# Editing an antibody Fv against HypC

The starting design is an antibody Fv that lies across two regions of the hydrogenase assembly chaperone HypC from Clostridia. Its heavy domain (VH) holds the end of the target's C-terminal helical region, while its light domain (VL) covers the N-terminal loop, neighbouring strands and an earlier helical stretch.

Starting design: VH: QVQLQESGPGLVAPSQSLSITCTVSGFSLTDYAVNWVRQPPGKGLEWLGMIKRSGEANYNSALKSRLSISKDNSKSQVFLKMNSLHTDDTARYYCARRRISRFDYWGQGTTLTVSS VL: DIVLTQSPASLSASVGETVTITCRASGNIYLQLAWYQQKQGKSPQLLVYSADSLLDGVPSRFSGSGSGTQYSLKINSLQPEDFGSYYCQHLLKYPLTFGGGTKLEIK

Target: MCVALPGKIVELNGNLATVDFNGNKVVADSGLVNVAIGDNVLVHAGCIIQKMDDKLANEMNELFNEIEGLSI

This is the structural model for those sequences.
């Protein structure tokens, strides 16, 4: 159950980032990628994999909301 | 138990229209998108289109002029319609439940033969 | 449109061998890739999603890997039930295209 998802960083604490997925906040390991609050990132298996272009991240999130009902 | 089951006419003449119904159980069409995929005999898989939770559909551009996908949430049914059939449309037709990253459940498929 | 080039198109292998099937995307698909197995006469069945996430119940001899435009499915120690066809699919954006398939045959 490890889906690769785009989310937005809302908090940083050391090597941990709080990532917002449409109101659902999850802590992910940011140690592999330099990130800042407000960045869109691809998260997989509890880790930030890469930064994402804002337009692409928004397009993916809009599509994903129409594919599957949110329950986290 | 999540299940999808396709039903269709089996044999159709060229230039006629196809109507296939996908009946789902174990989940709601308001919670998940459903996709249509076909496979000609001995060939690979071809994505046809998807109907989203909202009822809006997106189509394979190569077939868009001939395809229509719709659903009835209350009957748990998704409909595939295709006009102006050719013998090349002979295939097994599947419906599948879409998750964000995958098609996790597939119907058994229904065979359409387009022949005179 | 994102095109998936799957290779090889077919291969023959013996029980106990390890095989690798590759899927190359014409653009970055950001791990939005699934692998399916299809046994003759049956519906496709999901094996791997998000490039490397193994579906519960799928034997651990299957593994996915890759990123960007290059993805692979590896099958260690082939079993008789593993022979059939394999397809990759991207799920980034429309159209949700499949690779051309790999037919894995017993030798």
């Amino acid at each position: 159950m490890c889906v690769a998802l785009p989310g937005k960083i809302v908090e940083l604490n050391g090597n941990l980032a709080t990532v917002d997925f449409n109101g659902n906040k999850v802590v992910a390991d940011s140690g592999l990628v330099n990130v800042a609050i407000g960045d869109n990132v691809l998260v997989h298996a509890g880790c930030i994999i890469q930064k994402m272009d804002d337009k692409l991240a928004n397009e993916m999130n809009e599509l994903f909301n129409e594919i599957e009902g949110l329950s986290i | 138990q999540v299940q999808l089951q396709e039903s269709g006419p089996g044999l159709v003449a060229p230039s006629q229209s196809l109507s296939i119904t996908c009946t789902v159980s174990g989940f709601s069409l308001t919670d998940y998108a459903v996709n249509w995929v076909r496979q000609p005999p001995g060939k690979g898989l071809e994505w046809l289109g998807m109907i989203k939770r909202s009822g809006e559909a997106n189509y394979n551009s190569a077939l868009k002029s001939r395809l229509s996908i719709s659903k009835d949430n209350s009957k748990s049914q998704v409909f595939l319609k295709m006009n102006s059939l050719h013998t090349d449309d002979t295939a097994r037709y599947y419906c599948a439940r879409r998750r964000i990253s995958r098609f996790d459940y597939w119907g058994q498929g229904t065979t359409l033969t387009v022949s005179s | 449109d994102i095109v998936l080039t799957q290779s090889p198109a077919s291969l023959s292998a013996s029980v106990g061998e390890t095989v690798t099937i590759t899927c190359r995307a014409s653009g970055n698909i950001y791990l939005q890739l699934a692998w399916y197995q299809q046994k003759q006469g049956k519906s496709p069945q999901l094996l791997v999603y998000s490039a490397d996430s193994l579906l519960d119940g799928v034997p651990s001899r299957f593994s996915g890997s890759g990123s960007g435009t290059q993805y692979s499915l590896k099958i260690n120690s082939l079993q008789p039930e593993d022979f059939g066809s394999y397809y990759c699919q991207h799920l980034l954006k429309y159209p949700l295209t499949f690779g051309g398939g790999t037919k894995l045959e017993i030798k």

All structures and outcomes here come from computational prediction, and none has been tested experimentally. Residues are numbered sequentially along each chain, not by an antibody numbering scheme.

The VH loops gather around target E66, I67 and E68, with VH R99 forming a salt bridge to E68. VL meets target C2, V3, A4 and H44, and reaches the hydrophobic target residues L56, M60 and L63. Each variant is made from, and compared with, the best design so far, called the incumbent.

## 1. VL L31F

VL L31, in CDR-L1, rests against target A4, L42 and H44. With phenylalanine here, predicted affinity decreases. The ring keeps those neighbours and adds target I49, so lost contact is not the explanation. A rigid aromatic group may fit less comfortably than leucine.

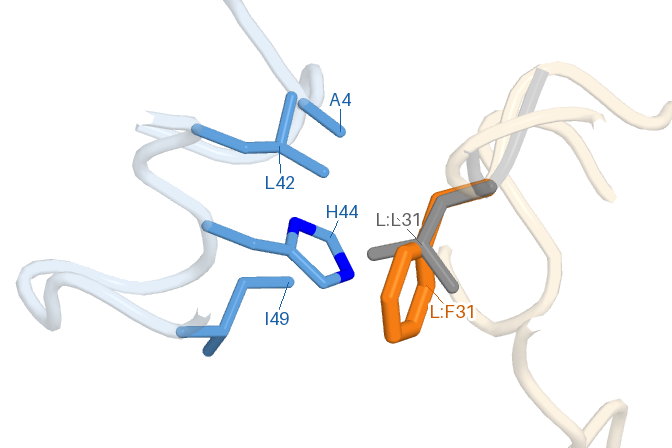
VL L31F beside target A4, L42, H44 and I49, with the old side chain gray, the new one orange and target residues blue. Throughout, dashed lines are the polar contacts of just the one model drawn; the discussion ignores those that don't recur across predictions.

## 2. VL S50A

VL S50, in CDR-L2, touches target V3 and hydrogen-bonds to the backbone of target A4. The alanine variant ranks about level with the incumbent, which stays. Alanine only grazes target A4 and H44, and VL S53 loses its bond to the target C2 backbone. The serine hydroxyl seems dispensable, perhaps because water can satisfy the same partners.

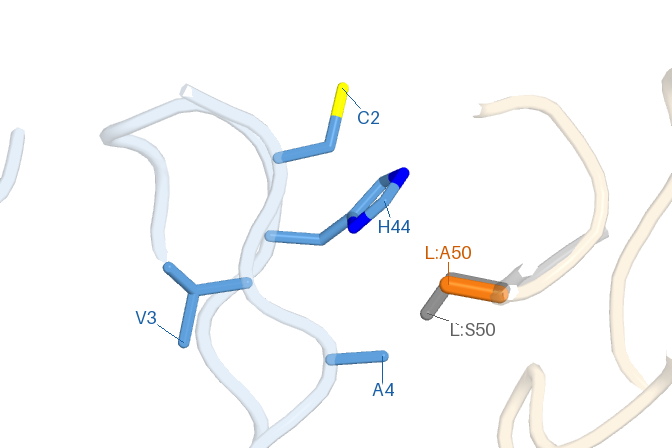
VL S50A with target C2, V3, A4 and H44.

## 3. VL S53R

VL S53, also in CDR-L2, hydrogen-bonds to the backbone of target C2. Arginine scores far below the incumbent. It trades that bond for contact with target H44, while VL S50 loses its hold on target V3 and A4, and VH M50 leaves target I67. Since variant 2 loses the C2 bond without penalty, arginine's bulk or charge is the likelier cause.

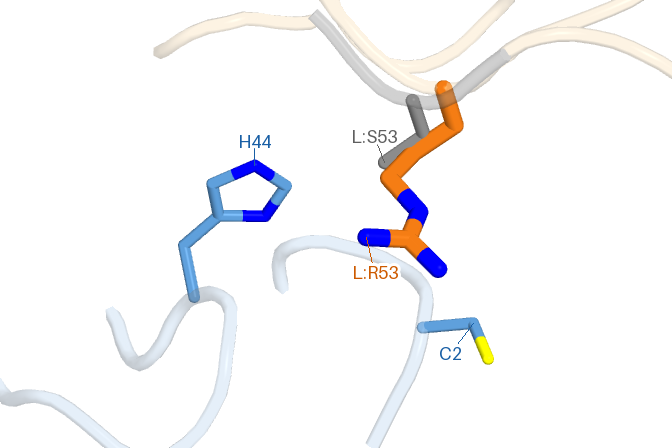
VL S53R with target C2 and H44.

## 4. VH Y32Q/VL A51G

VH Y32, in CDR-H1, lies against target E68, whereas VL A51, in CDR-L2, has no lasting contact with the target. Predicted affinity increases, and the pair becomes part of the incumbent.

VH Q32 only brushes target I67 and E68, VL G51 stays clear of the target, and VL Y94 loses touch with target L63. The contacts do not explain the gain. Glutamine may suit the acidic surroundings, or glycine may relax its loop, but neither edit can be credited alone.

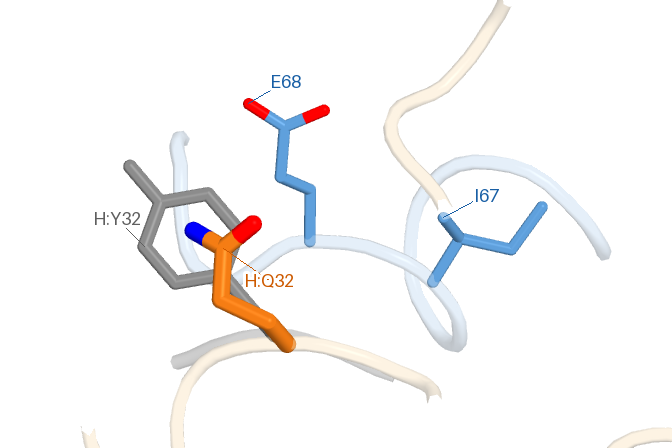
VH Y32Q with target I67 and E68.

## 5. VH R98F

VH R98, in CDR-H3, contacts target I67. The phenylalanine variant ranks lower. Its ring meets target L63, E66 and I67, and VL Y94 regains target L63. However, VH D31 and R53 lose target G69, and VH M50 loses target I67. In this pose, accommodating the ring appears to loosen the neighbouring loops' grip.

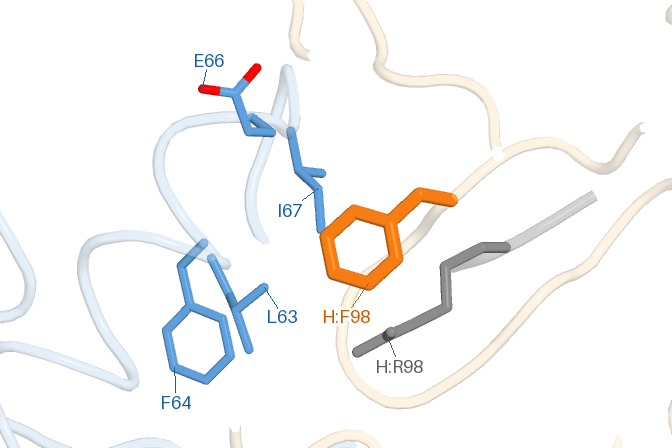
VH R98F with target L63, F64, E66 and I67.

## 6. VL Y30F/L31I

In CDR-L1, VL Y30 lies across target Q50, M52 and L56, and VL L31 meets target A4, L42 and H44. Together the edits cause a large decrease in predicted affinity.

VL F30 keeps the tyrosine's partners and adds target L42, while VL I31 exchanges target L42 for I49. VH D31 and R53 lose target G69, and VL S50 loses target V3. The missing hydroxyl or isoleucine's branch near the backbone could be shifting the Fv, but their effects cannot be separated.

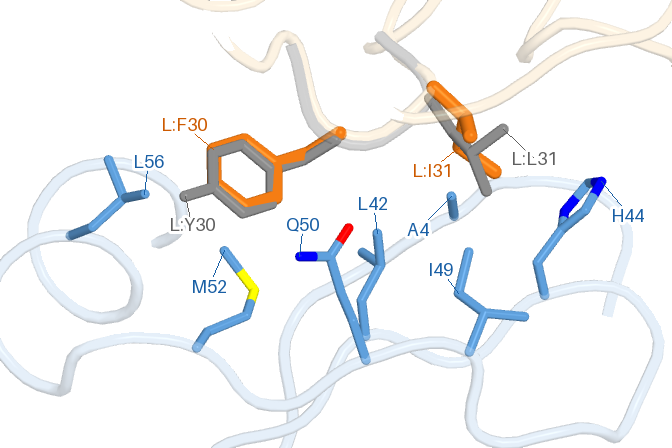
VL Y30F/L31I with target A4, L42, H44, I49, Q50, M52 and L56.

## 7. VL L31M

Methionine replaces the leucine that meets target A4, L42 and H44. This variant scores below the incumbent. It keeps target A4 and reaches I49, but gives up L42 and H44. Hydrophobicity alone seems insufficient, and leucine's forked tip probably matches this surface better than an unbranched chain.

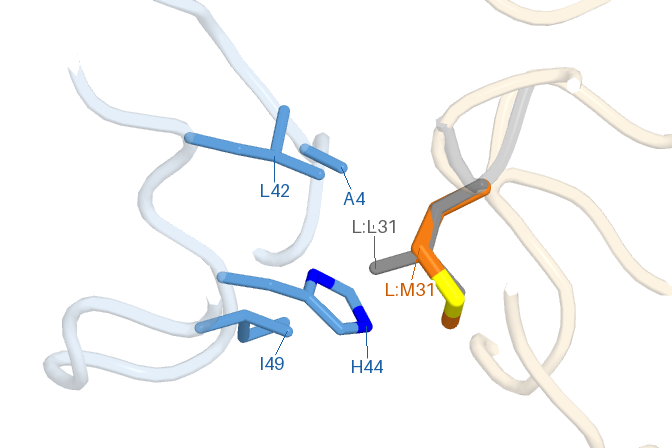
VL L31M with target A4, L42, H44 and I49.

## 8. VH S101G

VH S101, in CDR-H3, makes only glancing contact with target V3. Predicted affinity is essentially unchanged with glycine, and the incumbent is retained. The faint contact disappears, suggesting that this side chain contributes little.

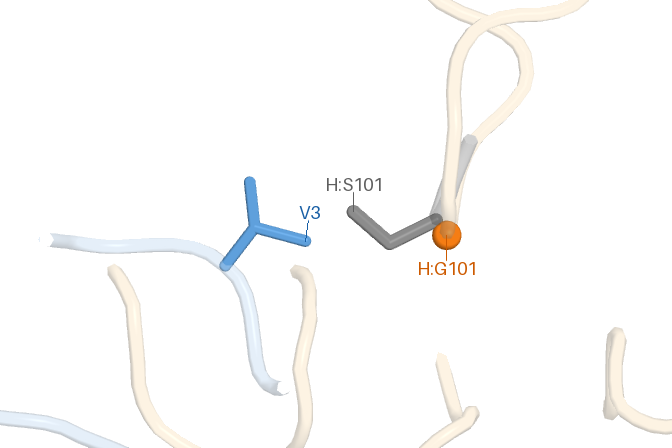
VH S101G with target V3.

## 9. VL S50H

Histidine takes the place of the serine that touches target V3 and bonds to the target A4 backbone. The variant ranks far lower.

The ring contacts target A4 without the hydrogen bond, and VL L31 loses that residue. VH D31 and R53 also lose target G69, although VL Q32 gains target F64 and VL Y94 gains target L63. Because alanine is tolerated, the likely problem is too much bulk beside the target's backbone.

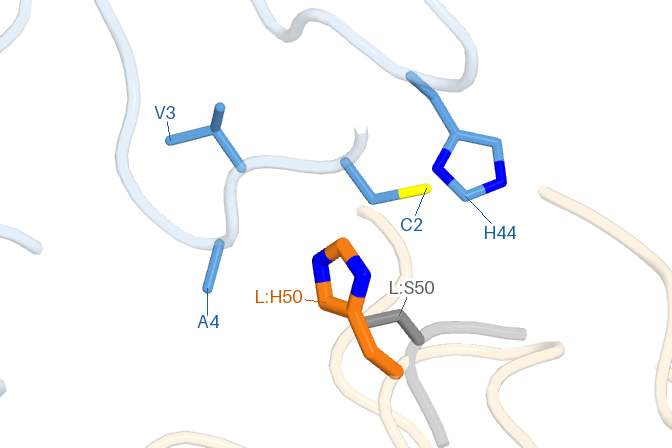
VL S50H with target C2, V3, A4 and H44.

## 10. VH R99S

VH R99, in CDR-H3, lies along target E68 and forms a salt bridge with it. Serine decreases predicted affinity. Short and uncharged, it merely skims target I67 and E68. VL Y94 recovers target L63, but that apparently cannot make up for the lost charge pair.

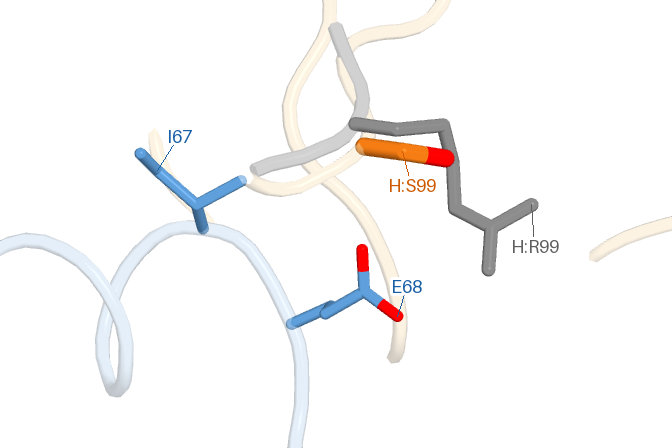
VH R99S with target I67 and E68.

## 11. VH D104N

VH D104, near the end of CDR-H3, makes no persistent contact with the target. The asparagine variant scores above the incumbent and replaces it.

VH N104 also stays off the target, but the pose changes. VH D31 moves its backbone hydrogen bond from target G69 to L70 and also rests against L70. VH Q32 bonds to the target E68 backbone, while VH A33 releases target I67. Removing a negative charge may favor this acidic region of the target, or may free nearby arginines to engage it.

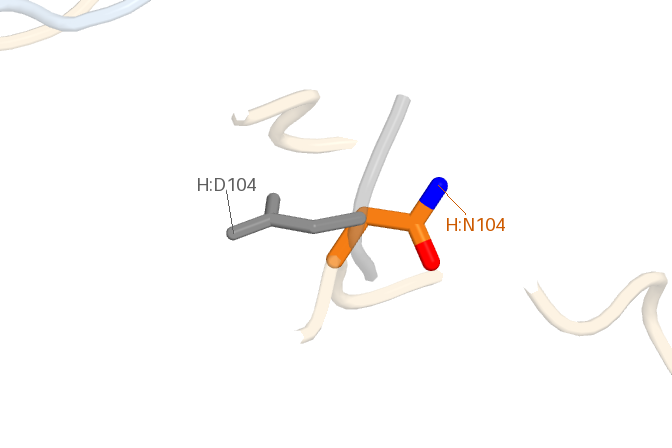
VH D104N, with the old binder laid onto the new pose and no target residue close enough to be drawn.

## 12. VH R99G

VH R99 now hydrogen-bonds to the backbone of target E68 and S71, besides forming its salt bridge. With glycine, predicted affinity decreases sharply. Only fleeting contact with target I67 and E68 remains at this position. VH D31 and R53 lose target L70, although VL S53 regains its bond to target C2. As with serine, the likely cause is loss of a long, charged anchor, and glycine may also loosen the loop.

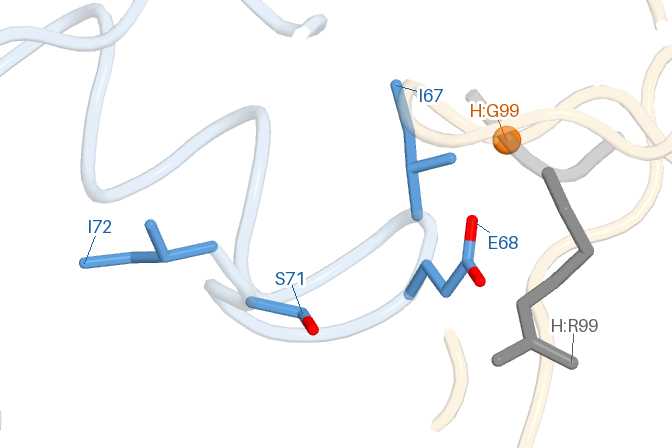
VH R99G with target I67, E68, S71 and I72.

## 13. VL N28M/Y49W

VL N28, in CDR-L1, grazes target Q50, and the framework residue VL Y49 covers target C2 and V3. The double variant ranks lower.

Methionine remains peripheral, tryptophan adds target M1, and VL Y30 picks up target L42. Meanwhile, VL S50 loses its bond to target A4, and VL D52 no longer rests against target H44. The larger ring may disturb CDR-L2, though this pair cannot establish which edit is responsible.

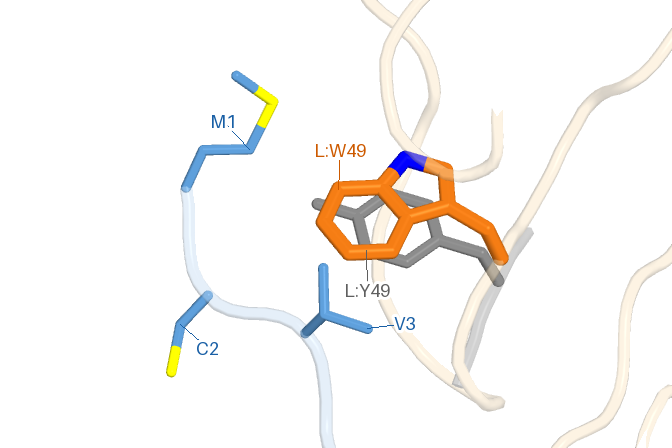
VL Y49W with target M1, C2 and V3.

## 14. VL L31V

In the current pose, VL L31 contacts target A4 and H44. Valine scores below the incumbent. It keeps only target H44, and although VL Y30 gains target L42, VH R99 loses its bond to target S71. Valine is probably too short, reinforcing the impression that this site selects for leucine's shape.

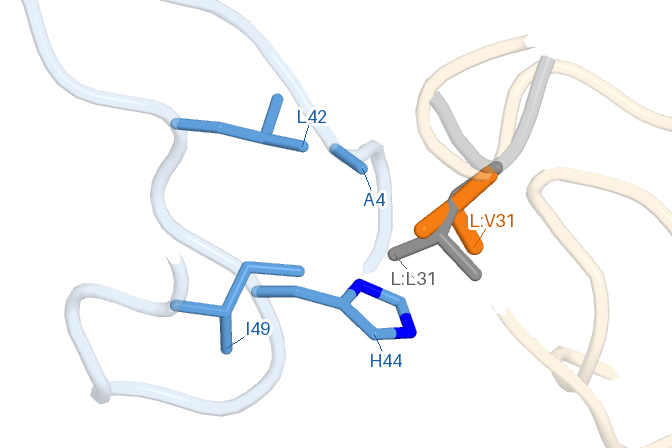
VL L31V with target A4, L42, H44 and I49.

## 15. VL Y49W

The tyrosine over target C2 and V3 is now replaced on its own. Predicted affinity decreases. Tryptophan keeps both partners, but VL D52 again loses close packing with target H44, and VH R99 loses its bond to target S71. This edit is thus unfavorable without VL N28M, probably because the larger ring displaces its neighbours.

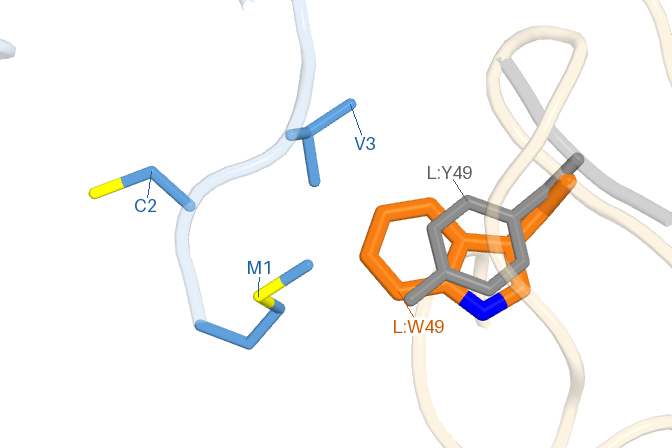
VL Y49W with target M1, C2 and V3.

## 16. VH T30Y

VH T30, in CDR-H1, lightly touches target L70. The tyrosine variant ranks about the same and is not carried forward. The ring finds no stable partner on the target, as might be expected at the interface rim. VH R99 loses its bond to target S71 here too, so that bond alone is unlikely to explain the decreases in variants 14 and 15.

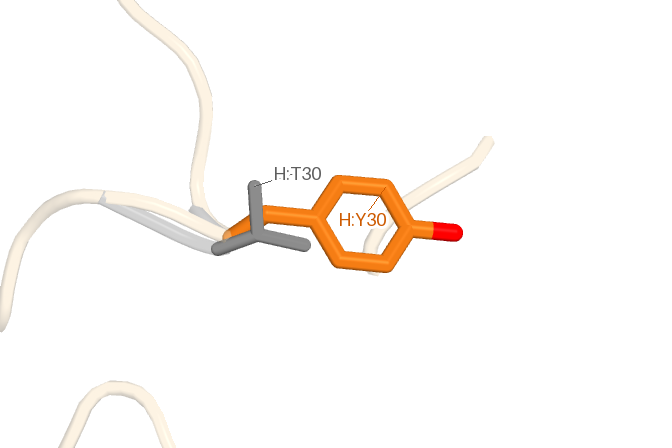
VH T30Y, with no target residue close enough to be drawn.

## 17. VH R98F

VH R98 still contacts target I67, and the edit from variant 5 is now made alongside VH D104N. This time predicted affinity increases, and the variant becomes the incumbent.

Phenylalanine only brushes target I67, and the gains lie around it. VH Q32 meets target S71, VH R99 bonds to the target I72 backbone, and VH I100 lies against target E68. The ring may help shape CDR-H3 in the shifted pose. The two backgrounds differ only by VH D104N, so that edit reverses this one's predicted effect.

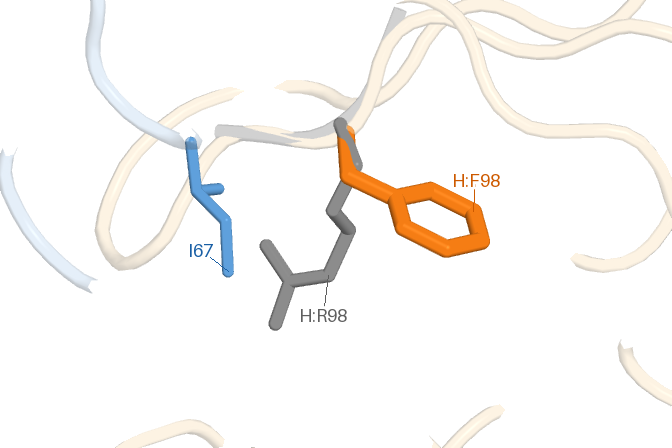
VH R98F with target I67.

## The final design

Variant 17 is the best overall, carrying VH Y32Q/R98F/D104N and VL A51G. It ranks far above the starting design, and its interface is predicted with confidence.

Final design: VH: QVQLQESGPGLVAPSQSLSITCTVSGFSLTDQAVNWVRQPPGKGLEWLGMIKRSGEANYNSALKSRLSISKDNSKSQVFLKMNSLHTDDTARYYCARFRISRFNYWGQGTTLTVSS VL: DIVLTQSPASLSASVGETVTITCRASGNIYLQLAWYQQKQGKSPQLLVYSGDSLLDGVPSRFSGSGSGTQYSLKINSLQPEDFGSYYCQHLLKYPLTFGGGTKLEIK

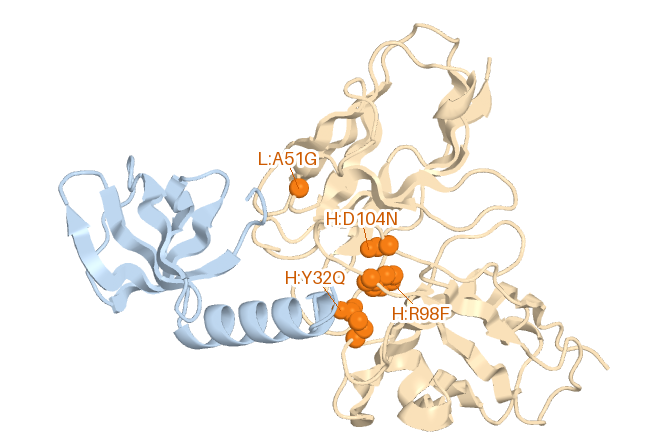
The final complex, with the target pale blue, the binder pale orange and side chains that differ from the start as orange spheres.

## What this target wants from a binder

At the target's acidic C-terminal end, the predictions favor positive charge and hydrogen-bond donors. VH R99 pairs with target E68 and bonds to the tail's backbone, and both replacements tried lower predicted affinity. In the final model, VH K52 and R53 engage target E66, VH D31 and R102 hold the tail, and VH I100 supplies hydrophobic contact with target V3, F64 and I67, though these positions were not varied. Neutral asparagine is preferred at VH 104, and phenylalanine at VH 98 is favored only with it.

Around the target's N-terminal loop and strands, the predictions favor a close fit: leucine at VL 31, tyrosine over tryptophan at VL 49, serine or alanine at VL 50, and serine over arginine at VL 53. VL Y30, L92, Y94 and L96 cover the hydrophobic surface running from target M52 to L63.

The main things to avoid are adding bulk near target C2, V3 and A4, and removing the charge facing target E68. Extra contact at an edited residue does not guarantee higher predicted affinity, so each edit is best judged across the whole interface and in its current background.